# Designing a minibinder against ribosomal protein L11 methyltransferase

An exposed β-strand poses a double chemical problem: its backbone needs hydrogen-bond partners, while the nonpolar side chains around it need cover that does not strand their polar neighbours. This site, on the 50S ribosomal protein L11 methyltransferase from Muribaculaceae, combined such a strand with a sheet face of mixed polarity.

Target sequence, possibly a single domain: VSQLAGVSAADVFVANINRNIITADLPAYADTLSPGASVILSGFYEEDIPVIMKAAETLGLEYADHTVLDRWASLHLKNQI

Starting 70-residue minibinder: REPNVVVLNDKPGVGMRPVPTPAAAGDPRRLRITLELFDKATGRPLPLSDVDAEFRRQAIPILEQLRRLQ

A model of the two together, with the target as the first chain:
Amino acid sequence: VSQLAGVSAADVFVANINRNIITADLPAYADTLSPGASVILSGFYEEDIPVIMKAAETLGLEYADHTVLDRWASLHLKNQI
Amino acid sequence: REPNVVVLNDKPGVGMRPVPTPAAAGDPRRLRITLELFDKATGRPLPLSDVDAEFRRQAIPILEQLRRLQ
Repeated sequence: VSQLAGVSAADVFVANINRNIITADLPAYADTLSPGASVILSGFYEEDIPVIMKAAETLGLEYADHTVLDRWASLHLKNQI
Repeated sequence: REPNVVVLNDKPGVGMRPVPTPAAAGDPRRLRITLELFDKATGRPLPLSDVDAEFRRQAIPILEQLRRLQ
């Protein structure tokens, strides 16, 4: 979270951070986003996507796509707010 | 205007940062964002071949997703 000091109005937000930190910090990530921004999250496994999506949907982040390489997932979300 | 790109990475030793890429001719909406990997201690760029395999597996899907935004 401290890495976000001074950040605002992100159009593309990329985080390669583990599942537990992502779910805890996702509201802070969302606060930095411009309308329609893309969020790309990685650092977790494909099986973690549902729990991340549950947190993301409450924040107005909509699923767009995901990719998996050797269990590691990359999840693309769009800021709908 | 140029997109504002934020990159967070909490992996030790290796970071990711945005770099400018030339816009493709004839399409002003094409993504001009490329991420490069870099050595956090020196700040020097690292090719994918120079990072450990586990970090590479995490990074490649990100790069693919970013390319698709274009």

All structures and outcomes here came from computed predictions of the interface, not from measurements.

In the starting model, the binder's first strand paired with target Val12 to Asn16, and its helix lay across the target sheet. A script chose the replacements, applying each set to the best design so far. Residues below belong to the binder unless marked as the target's.

## Mutant 1

p.Asn4Trp was predicted to leave binding about unchanged and was not kept. In the N-terminal loop, asparagine's side chain had hydrogen-bonded to the backbone of target Ser8 and Ala9. Tryptophan instead rested against target Val7 and Ala9, preserving the backbone pairing, so nonpolar contact may have offset the lost bonds.

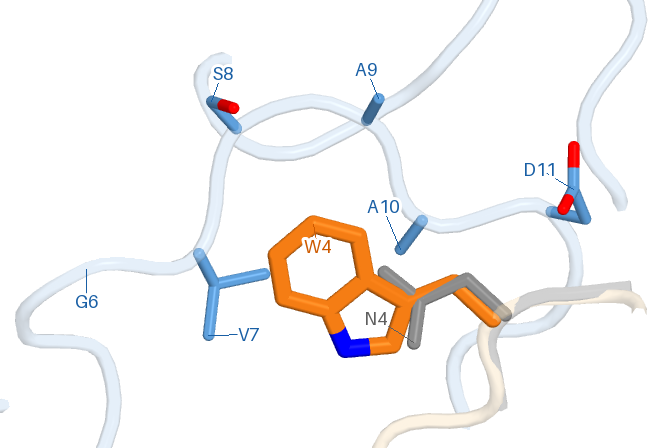
p.Asn4Trp, with the old side chain gray, the new one orange and target Gly6 to Asp11 blue. Dashes in these pictures mark polar contacts in a single prediction; some don't hold up in repeat predictions, and the text doesn't count them.

## Mutant 2

p.Glu54Asp + p.Pro61Met was predicted to boost binding, and both helix replacements were carried forward. Asp54 gained a hydrogen bond to target Trp72. Met61 kept proline's contacts with target Thr67 and Leu69 and also reached target Val68, Trp72, Ala73 and Ser74. Removing proline may have steadied the helix too, but neither replacement was tested alone.

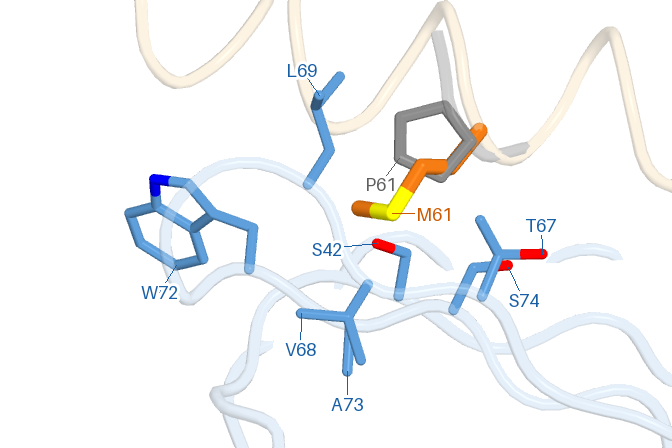
p.Pro61Met beside target Thr67, Leu69, Trp72 and Ser74.

## Mutant 3

p.Gln58Glu + p.Gln65Phe + p.Leu69Ile diminished predicted binding and was dropped. Along the helix, Glu58 preserved glutamine's contacts. Phe65 covered more of the sheet but gave up a hydrogen bond to the backbone of target Ser74, while Ile69 lost target Ser38. Either loss could have contributed.

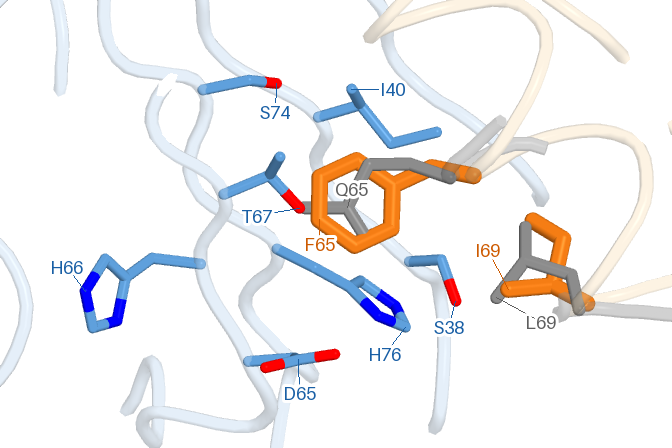
p.Gln65Phe + p.Leu69Ile near target Ser38, Ile40 and Ser74.

## Mutant 4

With p.Val6Arg, predicted binding stayed about level, so valine remained in the first strand. Arginine hydrogen-bonded to target Thr32 and the backbone of target Ser8 but left target Val7, and Leu8 lost target Gln3 and Leu4. Polar gains apparently balanced packing losses.

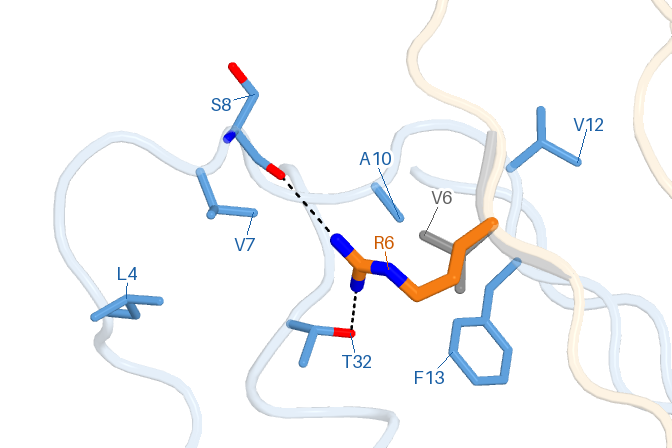
p.Val6Arg among target Val7, Ser8, Phe13 and Thr32.

## Mutant 5

p.Lys11Tyr + p.Thr34Ser + p.Asp50Glu was predicted to boost binding and became the best design so far. Tyr11, in a loop, grazed target Asn16, whereas lysine had made no lasting contact. Positions 34 and 50 stayed off the interface, so the contacts did not explain the gain.

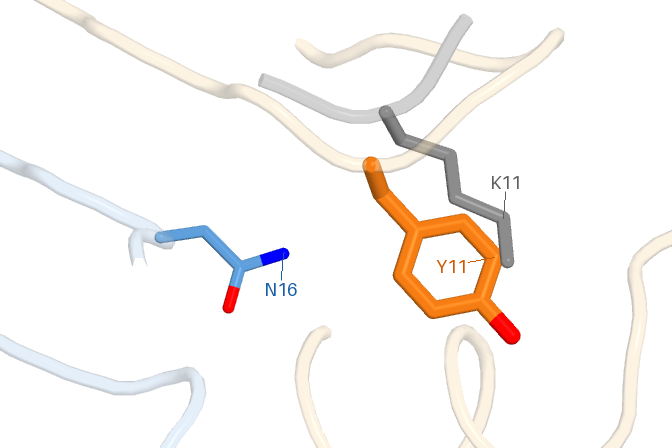
p.Lys11Tyr near target Asn16.

## Mutant 6

p.Leu8His + p.Met61Tyr was predicted to diminish binding greatly and was discarded. His8 maintained strand pairing but lost leucine's contacts with target Gln3, Leu4 and Tyr29. Tyr61 retained only target Thr67 and Ser74. Both polar rings probably fitted less well than the flexible, nonpolar chains they replaced.

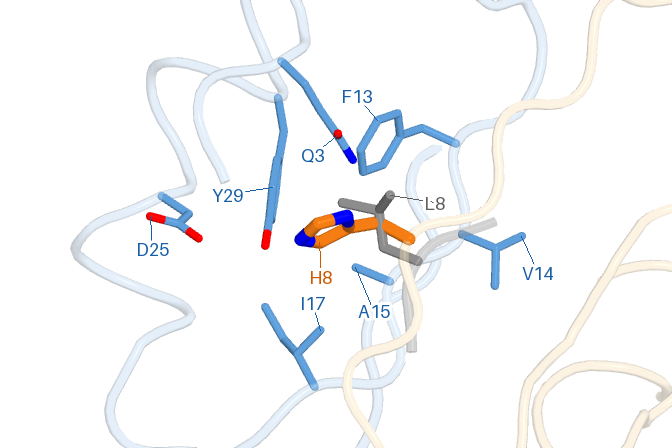
p.Leu8His among target Phe13, Ala15, Ile17 and Tyr29.

## Mutant 7

Predicted binding diminished with p.Asn9Tyr, which was not kept. Like asparagine, tyrosine hydrogen-bonded from the first strand to target Asn16, but Met16 lost its contact with that residue. The ring may have crowded this polar junction.

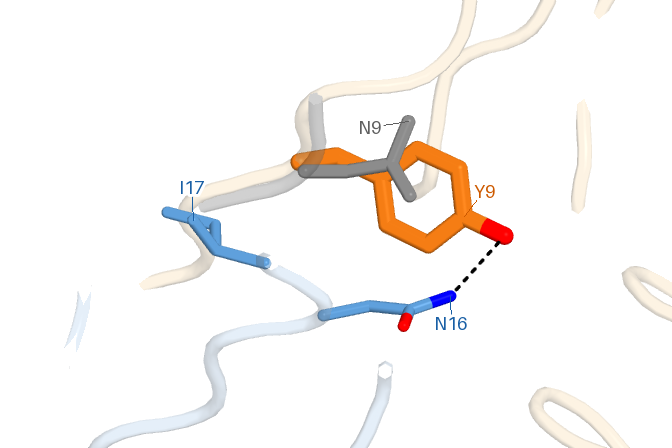
p.Asn9Tyr beside target Asn16 and Ile17.

## Mutant 8

p.Met61Val boosted predicted binding and was carried forward. Valine gave up target Trp72, held methionine's other contacts and added a hydrogen bond from its backbone to target Ser74. Nearby, Glu64 reached target Thr67, and Gln65 exchanged target Ser74 for target Asp65. A compact nonpolar side chain plausibly let the helix settle better onto the sheet.

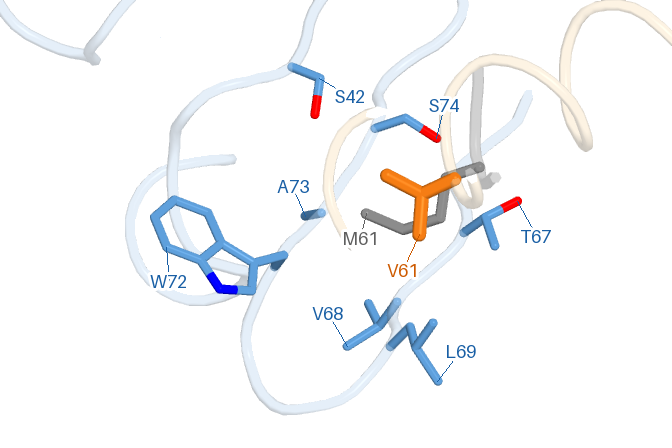
p.Met61Val facing target Thr67, Leu69, Trp72 and Ser74.

## Mutant 9

p.Leu8Phe + p.Met16Gln + p.Val61Asn was expected to diminish binding sharply and was rejected. Phe8 lost most of leucine's nonpolar surroundings, including target Leu4, Phe13 and Tyr29. Asn61 traded much of valine's packing for hydrogen bonds to target Thr67 and the backbone of target Trp72, while Gln16 still touched target Asn16. Reduced hydrophobic burial was a likely cause.

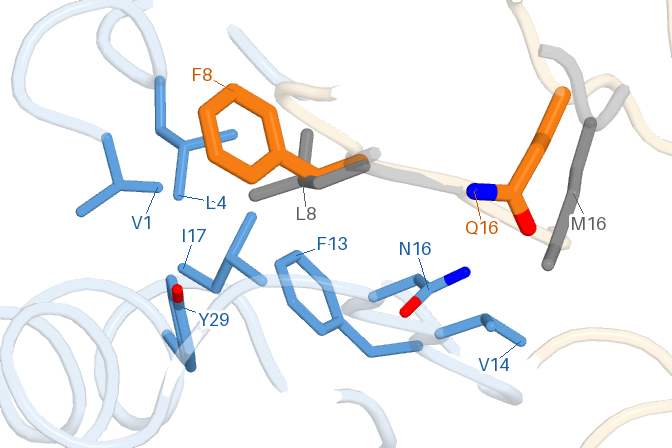
p.Leu8Phe + p.Met16Gln with target Val1, Phe13, Asn16 and Ile17.

## Mutant 10

p.Arg68His was predicted to diminish binding, so arginine stayed. Its salt bridge from the end of the helix to target Asp65 gave way to a glancing contact. Histidine, shorter and mostly neutral, presumably lacked the necessary reach and charge.

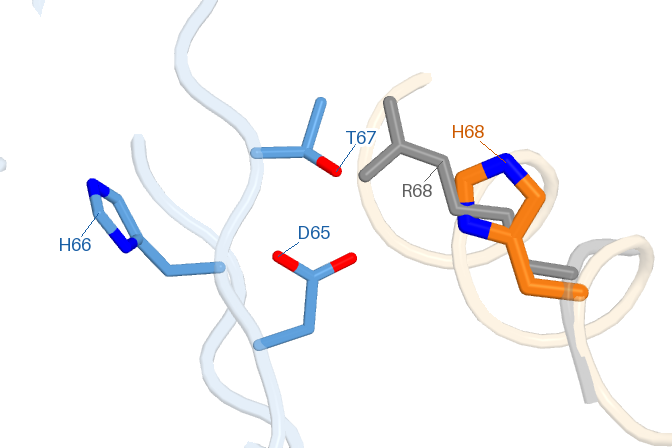
p.Arg68His near target Asp65, His66 and Thr67.

## Mutant 11

p.Leu8Ile + p.Asp10Glu + p.Gln58Ala greatly diminished modelled binding and was dropped. Ile8 no longer reached target Tyr29, and the loop lost Asp10's hydrogen bond to target Gln3. Ala58 could not reproduce glutamine's bond to target Asn16, and Asp54's bond to target Trp72 also vanished. The cost could not be assigned to any single replacement.

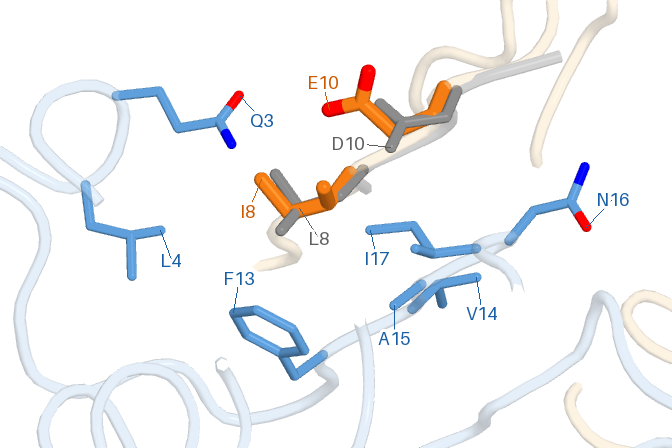
p.Leu8Ile + p.Asp10Glu beside target Gln3, Phe13, Asn16 and Ile17.

## Mutant 12

p.Val7Ser was predicted to diminish binding severely and was not retained. Valine had sat against target Val14, which serine only skimmed, and Asn9 and Met16 lost packing against target Asn16. Valine likely supplied both hydrophobic cover and a β-branched shape that supported the paired strand.

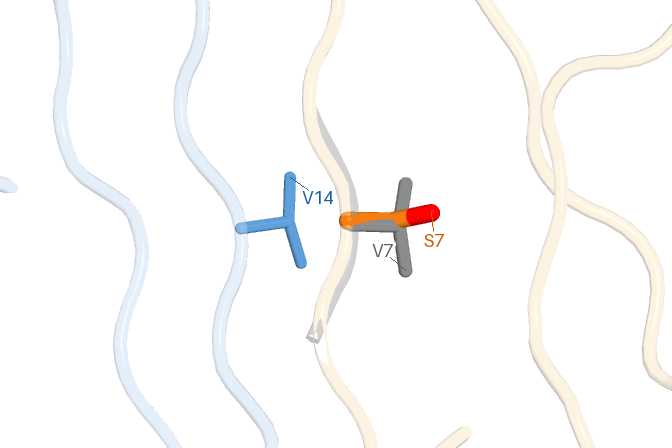
p.Val7Ser opposite target Val14.

## Mutant 13

A boost in binding was predicted for p.Thr21Val, which joined the best design so far. Neither residue at this second-strand position engaged the target, while Val6 lost target Ala10 and Ile62 lost target Ile40. The contacts offered no explanation, though an effect on the binder's own fold was possible.

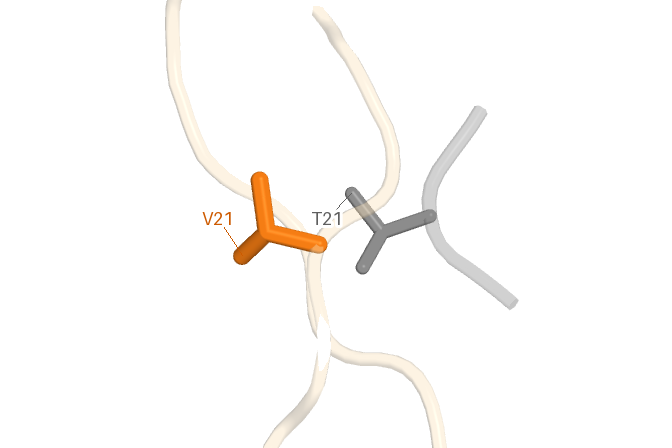
p.Thr21Val, with no target residue near enough to show.

## Mutant 14

p.Ile33Lys diminished computed binding and was set aside. From the third strand, isoleucine had lightly touched target Val12, whereas lysine made no persistent contact. A charge may have been unwelcome beside this nonpolar patch.

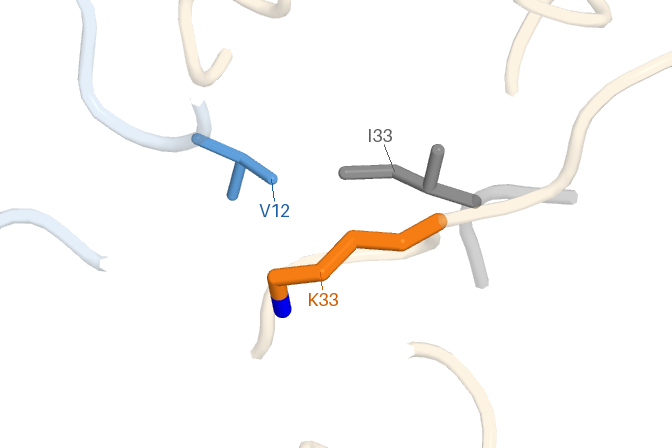
p.Ile33Lys near target Val12.

## Mutant 15

p.Ile60Leu made no appreciable difference to predicted binding, and isoleucine remained. Both isomers leaned from the helix onto target Leu69, suggesting that either shape covered it adequately.

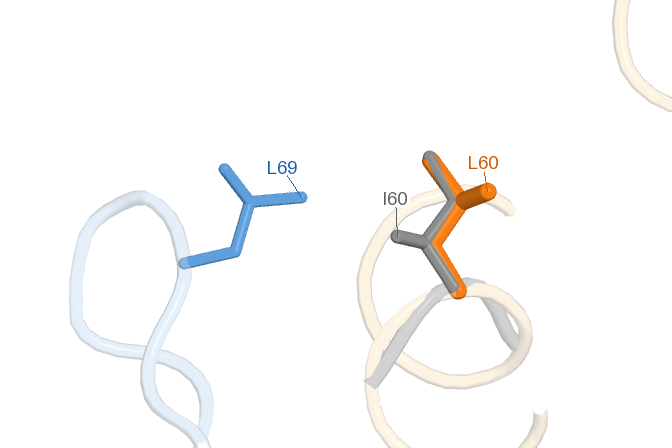
p.Ile60Leu beside target Leu69.

## Mutant 16

p.Phe55Tyr was predicted to diminish binding and was not adopted. Either ring merely brushed target Asn16, but with tyrosine, Asn9 and Gln58 lost packing against that residue and Asp10 lost target Ile17. The added hydroxyl on the helix may have displaced these side chains indirectly.

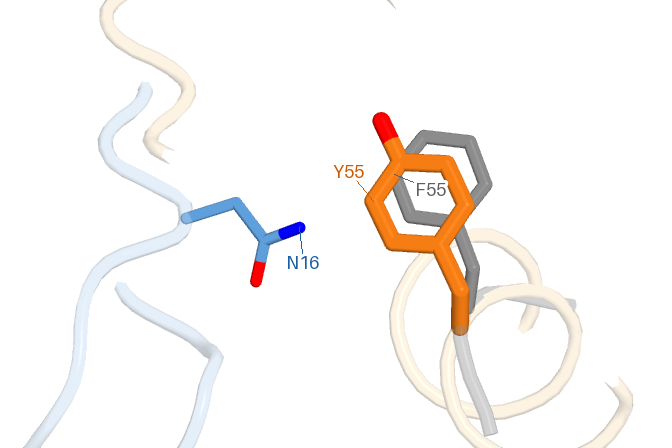
p.Phe55Tyr near target Asn16.

## Mutant 17

With p.Tyr11Asn + p.Arg57Ile + p.Val61Gln, predicted binding diminished steeply, and none was kept. Asn11 lost a faint contact with target Asn16, and Ile57 preserved arginine's packing but not its salt bridge to target Asp70. Gln61 hydrogen-bonded to target Thr67 and the backbone of target Trp72 while leaving target Val68 and Ser74. The new bonds apparently could not repay the combined losses.

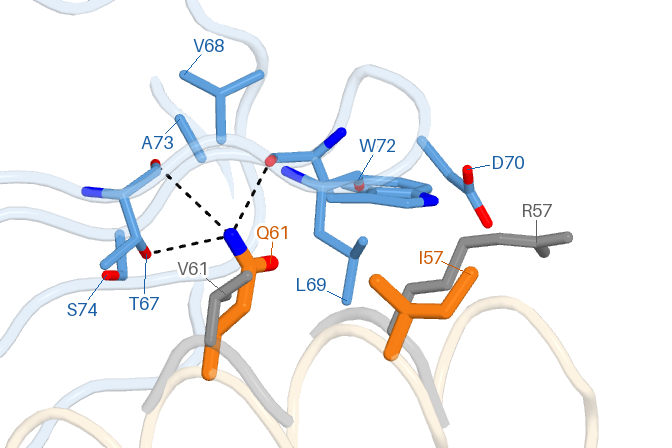
p.Arg57Ile + p.Val61Gln facing target Thr67, Leu69, Asp70 and Trp72.

## Mutant 18

p.Asn4Arg + p.Asn9Glu + p.Gln65Leu was expected to diminish binding and was dropped. Arg4 lost the hydrogen bonds to target Ser8 and Ala9. Glu9 still bonded to target Asn16, but its neighbour Asp10 lost backbone pairing there. Leu65 spread further over the sheet without glutamine's bonds to target Asp65 and Thr67. Together, the polar losses may have outweighed the extra packing.

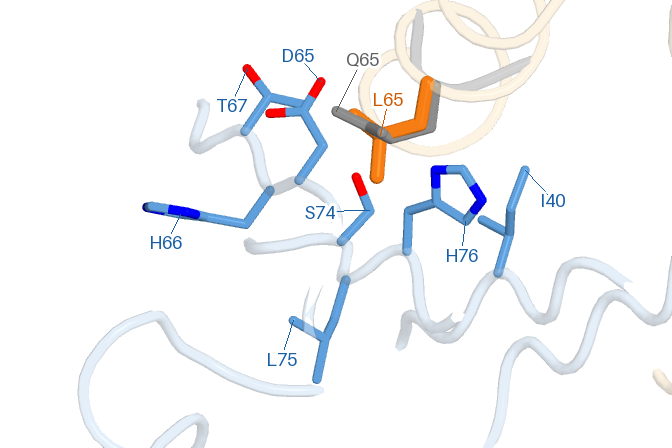
p.Gln65Leu among target Ile40, Asp65, Thr67 and His76.

## The final design and what the target favored

The overall best was mutant 13, carrying p.Lys11Tyr + p.Thr21Val + p.Thr34Ser + p.Asp50Glu + p.Glu54Asp + p.Pro61Val. This combination was predicted to boost binding greatly over the start, and its interface was modelled with confidence.

Final sequence: REPNVVVLNDYPGVGMRPVPVPAAAGDPRRLRISLELFDKATGRPLPLSEVDADFRRQAIVILEQLRRLQ

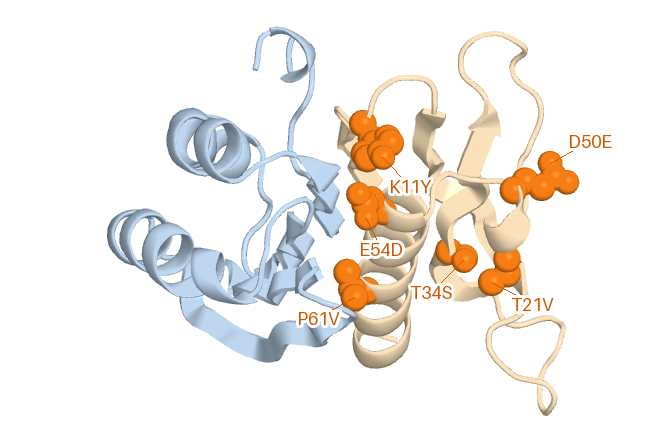
The final complex, with the target pale blue, the binder pale orange and the replaced side chains as orange spheres.

The predictions favored a binder strand paired with target Val12 to Asn16, with nonpolar Val7 covering target Val14 and Leu8 nestled among target Leu4, Phe13, Ile17 and Tyr29. Every mutant that replaced Leu8 fared far worse, although each carried other changes. Around target Asn16, the favored designs kept the hydrogen-bonding amides Asn9 and Gln58.

On the helix, the predictions favored compact, nonpolar valine at 61, a hydrogen-bonding glutamine at 65, and arginines at 57 and 68 facing target Asp70 and Asp65, with the evidence for 57 and 65 coming only from combined replacements. They argued against serine at 7, lysine at 33, tyrosine at 9 or 55, histidine at 68 and, less certainly, polar or aromatic side chains at 61.